# Designing a nanobody against glycine cleavage system protein H

The target is protein H of the glycine cleavage system from Nocardia thailandica, or possibly one domain of it. Proteins of this family carry a lipoyl group between the enzymes that break down glycine.

Target sequence: MPADLQYTKDHLWVRTEPQGSVTIGITDYGQQLLGDIVELVLPSIGAPVQAGSTGFEVSAVAGYRSFDAPVDGAVAETNPEAFRSPGAVDESPYDTWLLRVEPWCPLTGLLGAAEYQALVEADSRV

The binder is a nanobody of 112 residues, with this starting sequence: EVQLVESGGGLVQAGGSLRLSCVASGITISGNPLAWYRQPPGNERDWVATIYGTKTYYADSVKGRFTVSRDNAKNTLYLQMNSLEPEDTATYYCWDITNRIWGQGTLVTVSS

Structure prediction before any mutation:
Amino acid sequence: MPADLQYTKDHLWVRTEPQGSVTIGITDYGQQLLGDIVELVLPSIGAPVQAGSTGFEVSAVAGYRSFDAPVDGAVAETNPEAFRSPGAVDESPYDTWLLRVEPWCPLTGLLGAAEYQALVEADSRV
Amino acid sequence: EVQLVESGGGLVQAGGSLRLSCVASGITISGNPLAWYRQPPGNERDWVATIYGTKTYYADSVKGRFTVSRDNAKNTLYLQMNSLEPEDTATYYCWDITNRIWGQGTLVTVSS
């Protein structure tokens, strides 16, 4: 997992861009838990997302999964290539961003790469 | 004690205009991200527009026809609705995103 990203306990990766926007995708481990991804349900550009509330949804072979937004903000962009070809998330999860958010508040509660790796190792030993 | 109150709804012919107001009391809305949502009869609430600072965002269905603004001195959020269409018929709600407070709604009916 990339050392320069931050992570959520729900298996999202988060990158803060130099201009302050936030880029979000699903981690490799998160994708492995879902299996093959069939469809992404992404929010409308400009719509608000809120931390602790559904940011986007995924249809995978195992069923539907909702992912909470990691931050409050407005949706700035959604990735049209991920929408058209959800299998890219399976193949290159860290190169396949899903949405970008313009945050309204500082990001809190995110994990560093080492902290996230420890979480994944603990969970996968079960 | 803390509330948002919408007003300005009513019956209007297609092609007409309305201006909705949302007055906040018990809180100051300056600096907060604020949004308009609408609920068509028998349907779920849909996002319409958002304002944060000087930035505004619009759903595709209303771009170019609706304008969101605010007057911080009056603690009031506005939605200017032009070129109204029958599909704009809905109860319109304001939403303070920071405080997670809904208004009570104001009904807009657009007749064909």
């Amino acid at each position: 997992m990339p050392a320069d990203l931050q992570y959520t306990k729900d298996h999202l990766w988060v990158r803060t861009e130099p201009q302050g926007s936030v880029t979000i995708g699903i981690t490799d481990y998160g994708q492995q838990l879902l299996g093959d991804i069939v469809e992404l349900v992404l929010p409308s550009i400009g719509a608000p997302v809120q931390a602790g509330s559904t940011g986007f949804e995924v249809s995978a072979v195992a069923g539907y999964r909702s992912f909470d937004a990691p931050v409050d903000g407005a949706v700035a962009e959604t990735n049209p290539e991920a929408f058209r070809s959800p299998g890219a998330v399976d193949e290159s999860p860290y190169d396949t961003w899903l949405l970008r958010v313009e945050p309204w508040c500082p990001l809190t509660g995110l994990l560093g790469a080492a902290e996230y790796q420890a979480l994944v190792e603990a969970d996968s030993r079960v | 004690e803390v509330q948002l109150v919408e007003s300005g709804g009513g019956l209007v012919q297609a092609g007409g205009s309305l201006r909705l107001s949302c007055v906040a009391s018990g809180i100051t809305i300056s600096g907060n991200p604020l949004a308009w949502y609408r609920q068509p009869p028998g349907n779920e609430r849909d996002w319409v527009a958002t304002i944060y600072g000087t930035k505004t965002y619009y759903a595709d269905s209303v771009k170019g026809r609706f304008t969101v603004s605010r007057d911080n001195a009056k603690n009031t959020l506005y939605l200017q609705m032009n070129s109204l269409e029958p599909e704009d018929t809905a109860t319109y709600y304001c939403w303070d995103i920071t405080n997670r407070i809904w208004g009570q709604g104001t009904l807009v009916t657009v007749s064909s």

The site spans strands and loops of the target, including the stretch from Ser44 to Gln50, Ala74 and Val75, and the stretch from Glu102 to Cys105. Numbering runs sequentially along each chain and follows no antibody scheme. Nothing here has been assayed: all structures and effects on binding are a model's predictions.

Each variant is compared with the parent sequence, meaning the best design so far.

## P33W

Is P33W bad news for binding?

Prediction: Yes, binding suffers badly.

The binder's Pro33, in CDR1, rests against target Trp104. With tryptophan in its place, the nanobody cannot be positioned reliably. A large indole probably does not fit where the compact proline ring sits.

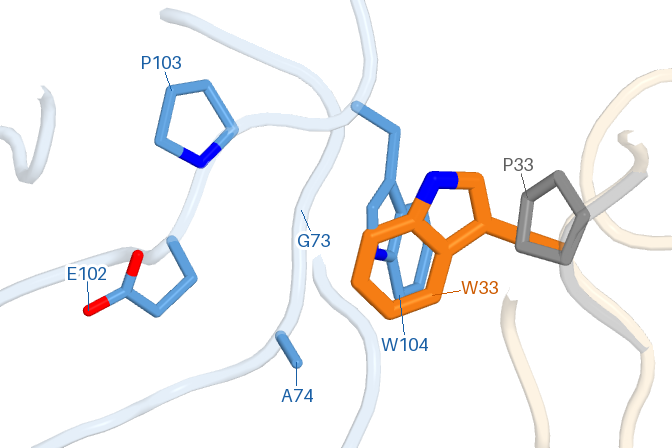
P33W overlaid on the parent's pose near target Ala74, Glu102 and Trp104, with the old side chain gray, the new one orange and target residues blue. The close-ups each come from a single predicted structure, whose polar contacts are dashed; the text counts only contacts that most of the models share.

## I97S + R100N

Is the I97S + R100N variant an improvement or a regression in binding?

Prediction: An improvement.

In the binder's CDR3, Ile97 touches target Pro48, Gln50 and Trp104, and its backbone hydrogen-bonds to Gln50. Serine keeps only the Trp104 contact. Binder Arg100 lies against target Gln50 and hydrogen-bonds to the Ala51 backbone, whereas the shorter, neutral asparagine bonds to Gln50.

Elsewhere, binder Thr50 gains a hydrogen bond to the target's Gly46 backbone, and binder Trp95 settles against target Pro48 and Trp104. The interface may be seating better, though this comparison cannot divide the credit. Both substitutions enter the parent sequence.

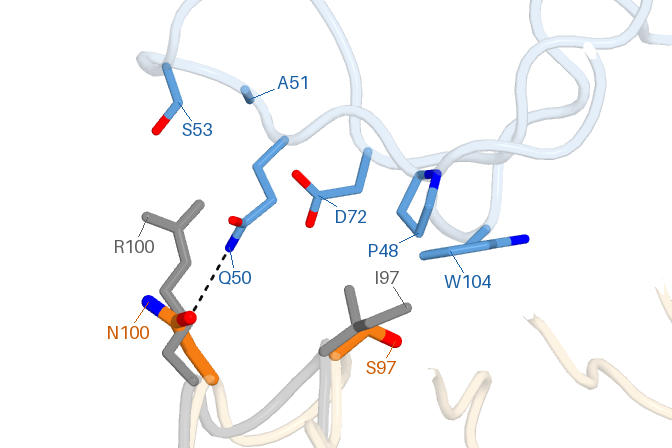
I97S + R100N beside target Pro48, Gln50, Ala51 and Trp104.

## P33Y + S97N

How would you characterise the impact of P33Y + S97N on the bound state?

Prediction: The bound state is severely destabilised.

Binder Pro33 and Ser97 both touch target Trp104, and enlarging them together leaves no dependable binding arrangement. Tyrosine may crowd position 33 as tryptophan seems to, but asparagine could also contribute.

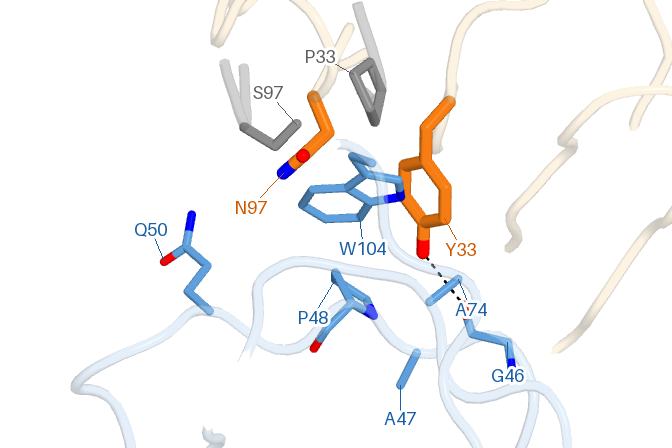
P33Y + S97N with target Pro48, Gln50, Ala74 and Trp104.

## Y57R + S97G

Is Y57R + S97G expected to increase affinity for the target?

Prediction: No; a large decrease is expected.

The binder's Tyr57, in CDR2, covers target Gly46, while its Ser97 meets target Trp104. The variant's placement is too uncertain to assign new contacts. Glycine exposes flat backbone, which may suit a ring better than a flexible, charged arginine, but either substitution could be responsible.

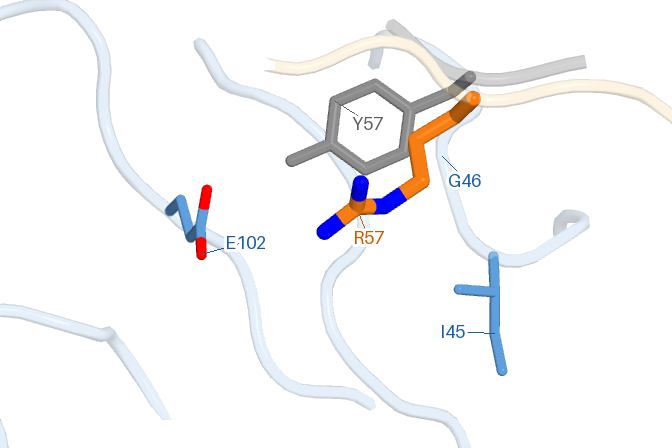
Y57R near target Ile45, Gly46 and Glu102.

## P33Y + W95V

Is the P33Y + W95V variant a stronger binder?

Prediction: No, it is a much weaker binder.

The binder's Trp95, in CDR3, spans target Pro48, Gln50 and Trp104. Valine is probably too short to cover that surface, and tyrosine again adds bulk at binder position 33, beside target Trp104. No credible complex emerges, and the two effects cannot be separated.

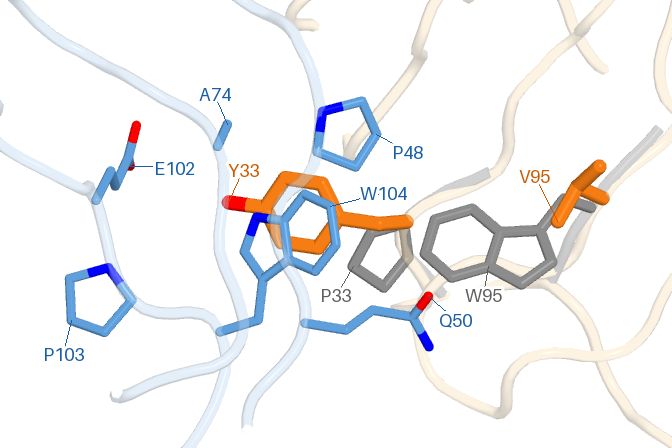
P33Y + W95V overlaid on the parent's pose, with target Pro48, Gln50 and Trp104.

## S97I

Does S97I spell trouble for binding?

Prediction: No, it is about neutral.

Binder Ser97 touches only target Trp104. Restoring isoleucine adds target Pro48, but binder Trp95 loses its contact with target Trp104, so the changes plausibly cancel. Since isoleucine serves about as well as serine, the earlier gain probably owes more to R100N. The parent sequence keeps serine.

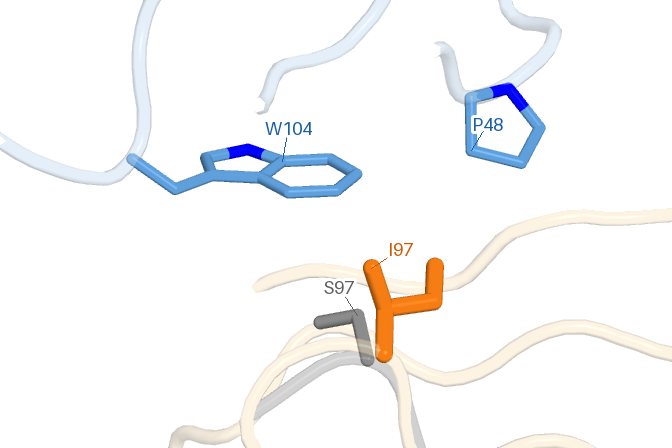
S97I next to target Pro48 and Trp104.

## Y52M

For binding, is Y52M a step forward or back from the parent sequence?

Prediction: A large step back.

The binder's Tyr52, in CDR2, leans on target Trp104. Methionine is hydrophobic but has neither a rigid ring nor a hydroxyl, and with it the nanobody finds no well-defined position. An aromatic partner for the target's indole may matter here.

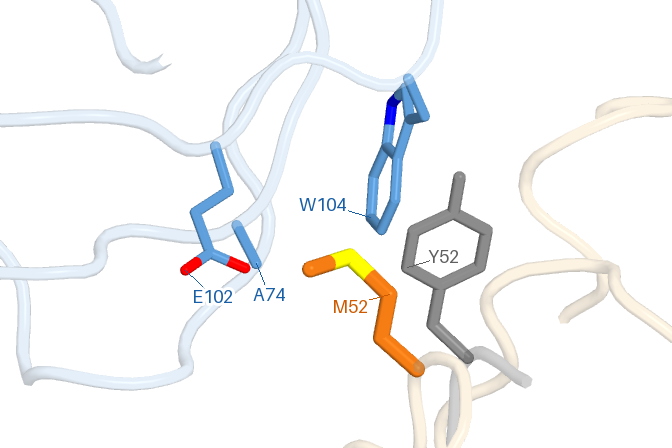
Y52M near target Ala74, Glu102 and Trp104.

## Y57W

What does Y57W do to the bound state?

Prediction: The bound state is stabilised.

At binder position 57, tyrosine covers target Gly46, while tryptophan reaches both Gly46 and Ala74. Binder Lys55 also comes into contact with target Glu102. The wider ring likely buries more of the shallow surface these small target residues form. Trp57 is carried forward.

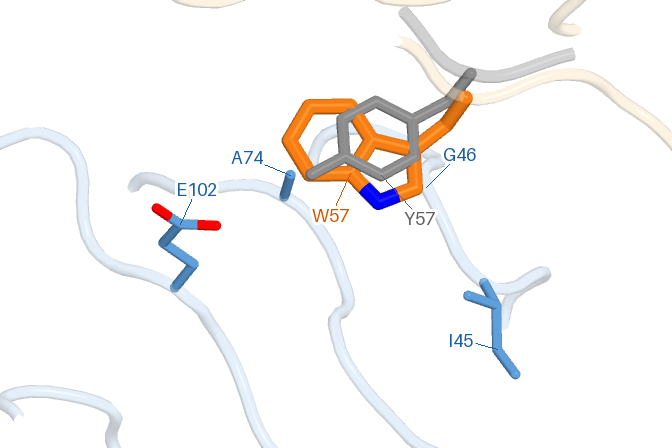
Y57W with target Ile45, Gly46, Ala74 and Glu102.

## P33D

Should we expect P33D to raise affinity?

Prediction: No; a steep fall is expected.

Replacing binder Pro33 with aspartate puts a negative charge where proline meets target Trp104, and the binding arrangement becomes uncertain. Aspartate is not large, so bulk seems an incomplete explanation for this position. Burying a carboxylate beside an indole probably carries its own cost.

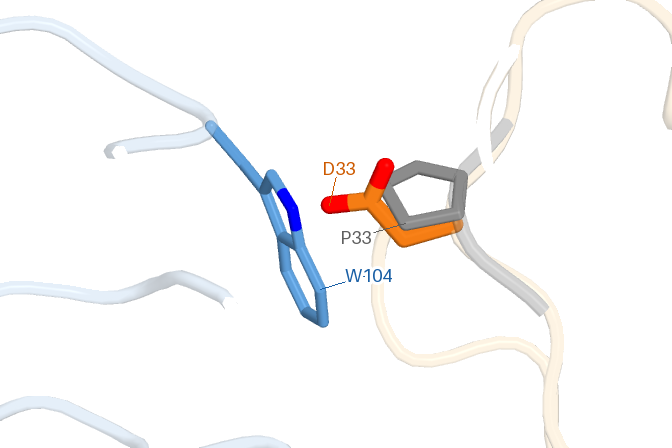
P33D overlaid on the parent's pose beside target Trp104.

## T50L

Does the T50L variant bind more strongly?

Prediction: No, far more weakly.

The binder's Thr50, in CDR2, hydrogen-bonds to the backbone of target Gly46. Leucine has no hydroxyl and instead touches target Ala74 and Trp104, while binder Lys55 loses target Glu102. The new hydrophobic contacts apparently cannot repay the lost bond and added bulk.

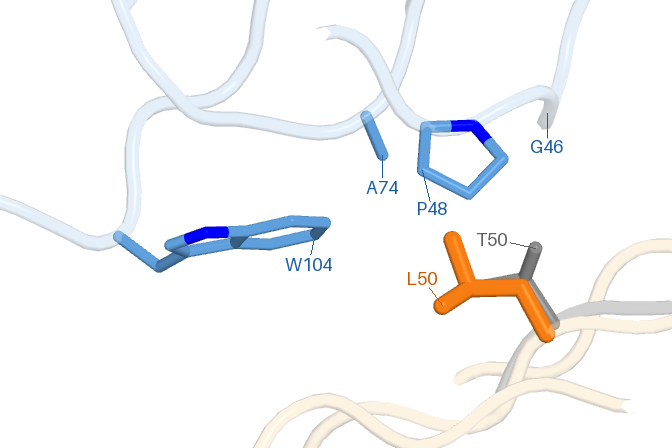
T50L among target Gly46, Pro48, Ala74 and Trp104.

## Y52M alongside Trp57

With Trp57 now in the binder, is Y52M bad news?

Prediction: Yes, binding again suffers heavily.

This time binder Met52 does sit against target Trp104, as tyrosine does, so the contacts alone do not explain the loss. The result in both backgrounds suggests that a flexible chain is a poor stand-in for the ring.

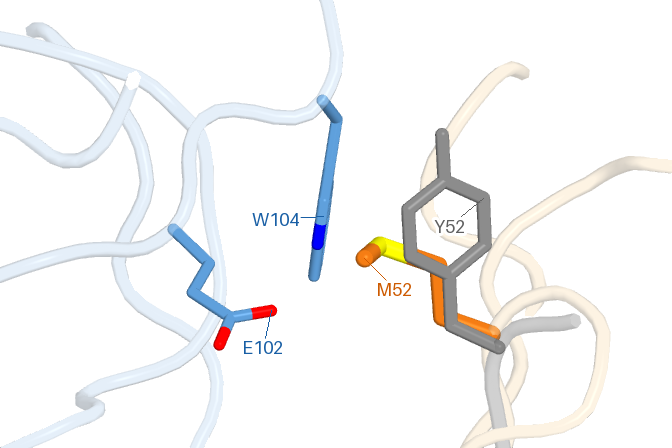
Y52M beside target Glu102 and Trp104.

## P33G

In terms of binding, is P33G an improvement or a regression?

Prediction: An improvement.

Binder Pro33 presses against target Trp104, whereas glycine only grazes it. No new contact accounts for the gain. Removing the ring may relieve crowding or let CDR1 relax, consistent with the poor showing of bulky residues here. Gly33 joins the parent sequence.

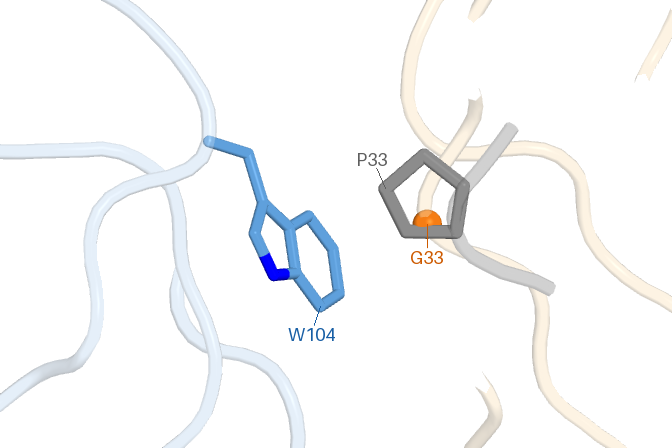
P33G next to target Trp104.

## T98P

How does T98P affect the bound state?

Prediction: The bound state is essentially unaltered.

Neither threonine nor proline at binder position 98, in CDR3, makes a lasting contact with the target. Binder Trp57 picks up target Glu102, without evident benefit. The loop seems to tolerate proline's restricted backbone, and the parent sequence retains threonine.

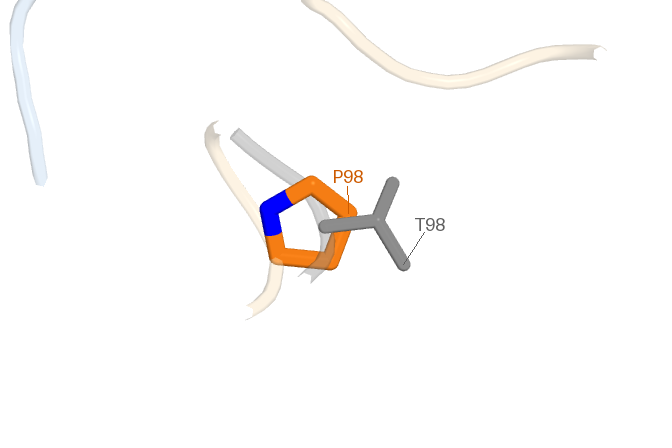
T98P, with no target residue close enough to be drawn.

## S97Y

Is S97Y expected to increase affinity?

Prediction: No; a decrease is expected.

Tyrosine at binder position 97 keeps serine's contact with target Trp104 and extends to target Asp72, touching it and forming a hydrogen bond. These additions do not explain a decline. Perhaps the ring strains CDR3, or shielding the aspartate from water costs more than the bond returns.

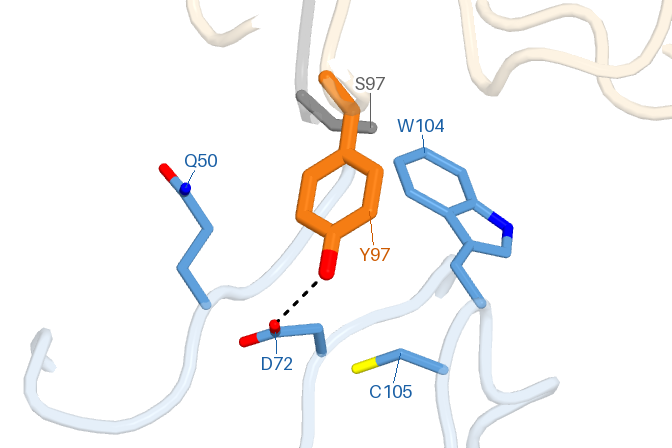
S97Y with target Gln50, Asp72, Trp104 and Cys105.

## S97G

Is the S97G variant a stronger binder?

Prediction: Yes, stronger.

Where binder Ser97 simply touches target Trp104, glycine hydrogen-bonds to it through the binder's backbone. Binder Tyr52 now meets target Pro103 and hydrogen-bonds to its backbone, although binder Lys55 loses its packing against target Glu102. Glycine's flexibility and lack of a side chain probably allow a closer approach.

Gly97 is carried forward. Its benefit also points to arginine as the likelier problem in Y57R + S97G, though the parent sequence differs.

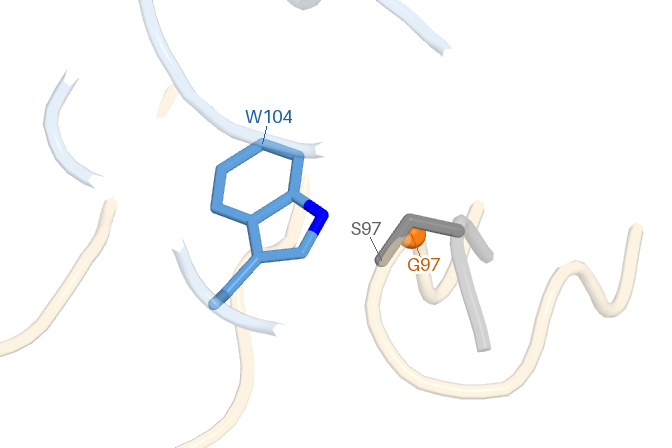
S97G beside target Trp104.

## G33W

Is G33W bad news for binding?

Prediction: Yes, binding suffers greatly.

Binder Gly33 just brushes target Trp104, and with tryptophan there the complex again cannot be modelled with confidence. The intervening substitutions have apparently opened no room for an indole.

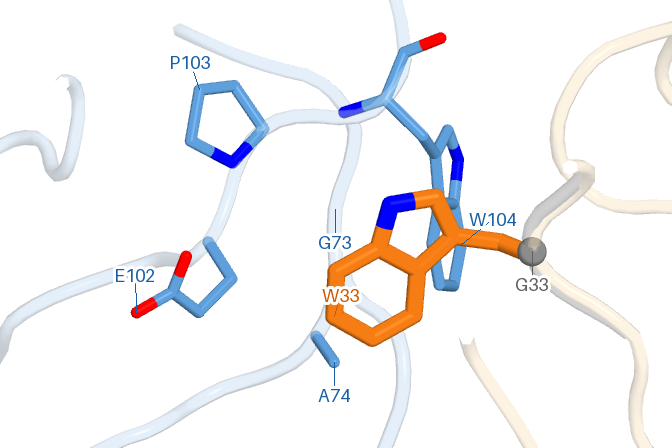
G33W overlaid on the parent's pose near target Gly73, Ala74 and Trp104.

## T50S + T98F

Does T50S + T98F improve on the parent sequence's binding, or regress?

Prediction: It is a major regression.

At binder position 50, serine keeps the hydrogen bond to target Gly46 but loses threonine's contact with target Trp104. Binder Thr98 skims target Trp104 and Cys105, whereas phenylalanine rests on Cys105. Binder Tyr52 also stops packing against target Pro103, and binder Gly97 loses its bond to target Trp104. The missing methyl, the added ring or both may unsettle the fit.

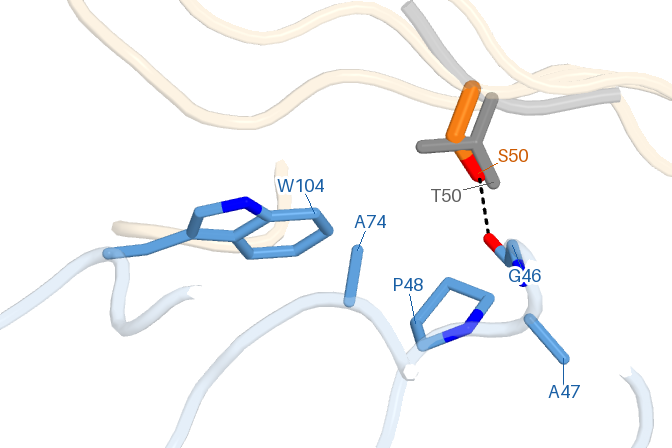
T50S among target Gly46, Pro48, Ala74 and Trp104.

## The resulting design

The best design overall carries P33G + Y57W + I97G + R100N relative to the start. It is predicted to bind far better, with a confidently modelled interface.

Final sequence: EVQLVESGGGLVQAGGSLRLSCVASGITISGNGLAWYRQPPGNERDWVATIYGTKTWYADSVKGRFTVSRDNAKNTLYLQMNSLEPEDTATYYCWDGTNNIWGQGTLVTVSS

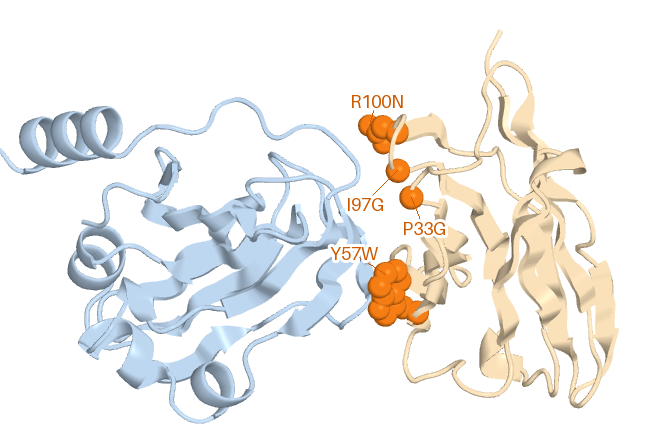
The whole final complex, with the target pale blue, the binder pale orange and the side chains that differ from the start as orange spheres.

## What this target wants from a binder

The predictions favor a close fit around target Trp104, with aromatic residues over the neighbouring surface. Binder Tyr52 contacts target Glu102, Pro103 and Trp104, and binder Trp95 spans target Pro48, Gln50 and Trp104. Tryptophan is preferred at binder position 57, covering target Ile45, Gly46 and Ala74. The binder's framework residues Tyr37 and Trp47, never varied, both meet target Pro48.

Polar contacts complete the modelled interface. Binder Thr50 offers a small hydroxyl-bearing side chain to the target's Gly46 backbone, binder Asn100 hydrogen-bonds to target Gln50, and binder Lys55 forms a salt bridge with target Glu102 in the final model.

At binder positions 33 and 97 the predictions favor glycine, which seems to leave target Trp104 room. They argue against bulk or negative charge at 33, leucine at 50, methionine at 52 and tyrosine at 97. Arginine at 57, valine at 95, asparagine at 97, serine at 50 and phenylalanine at 98 are suspect, but appear only in paired substitutions. Against this target, making space can do more for predicted binding than adding contacts.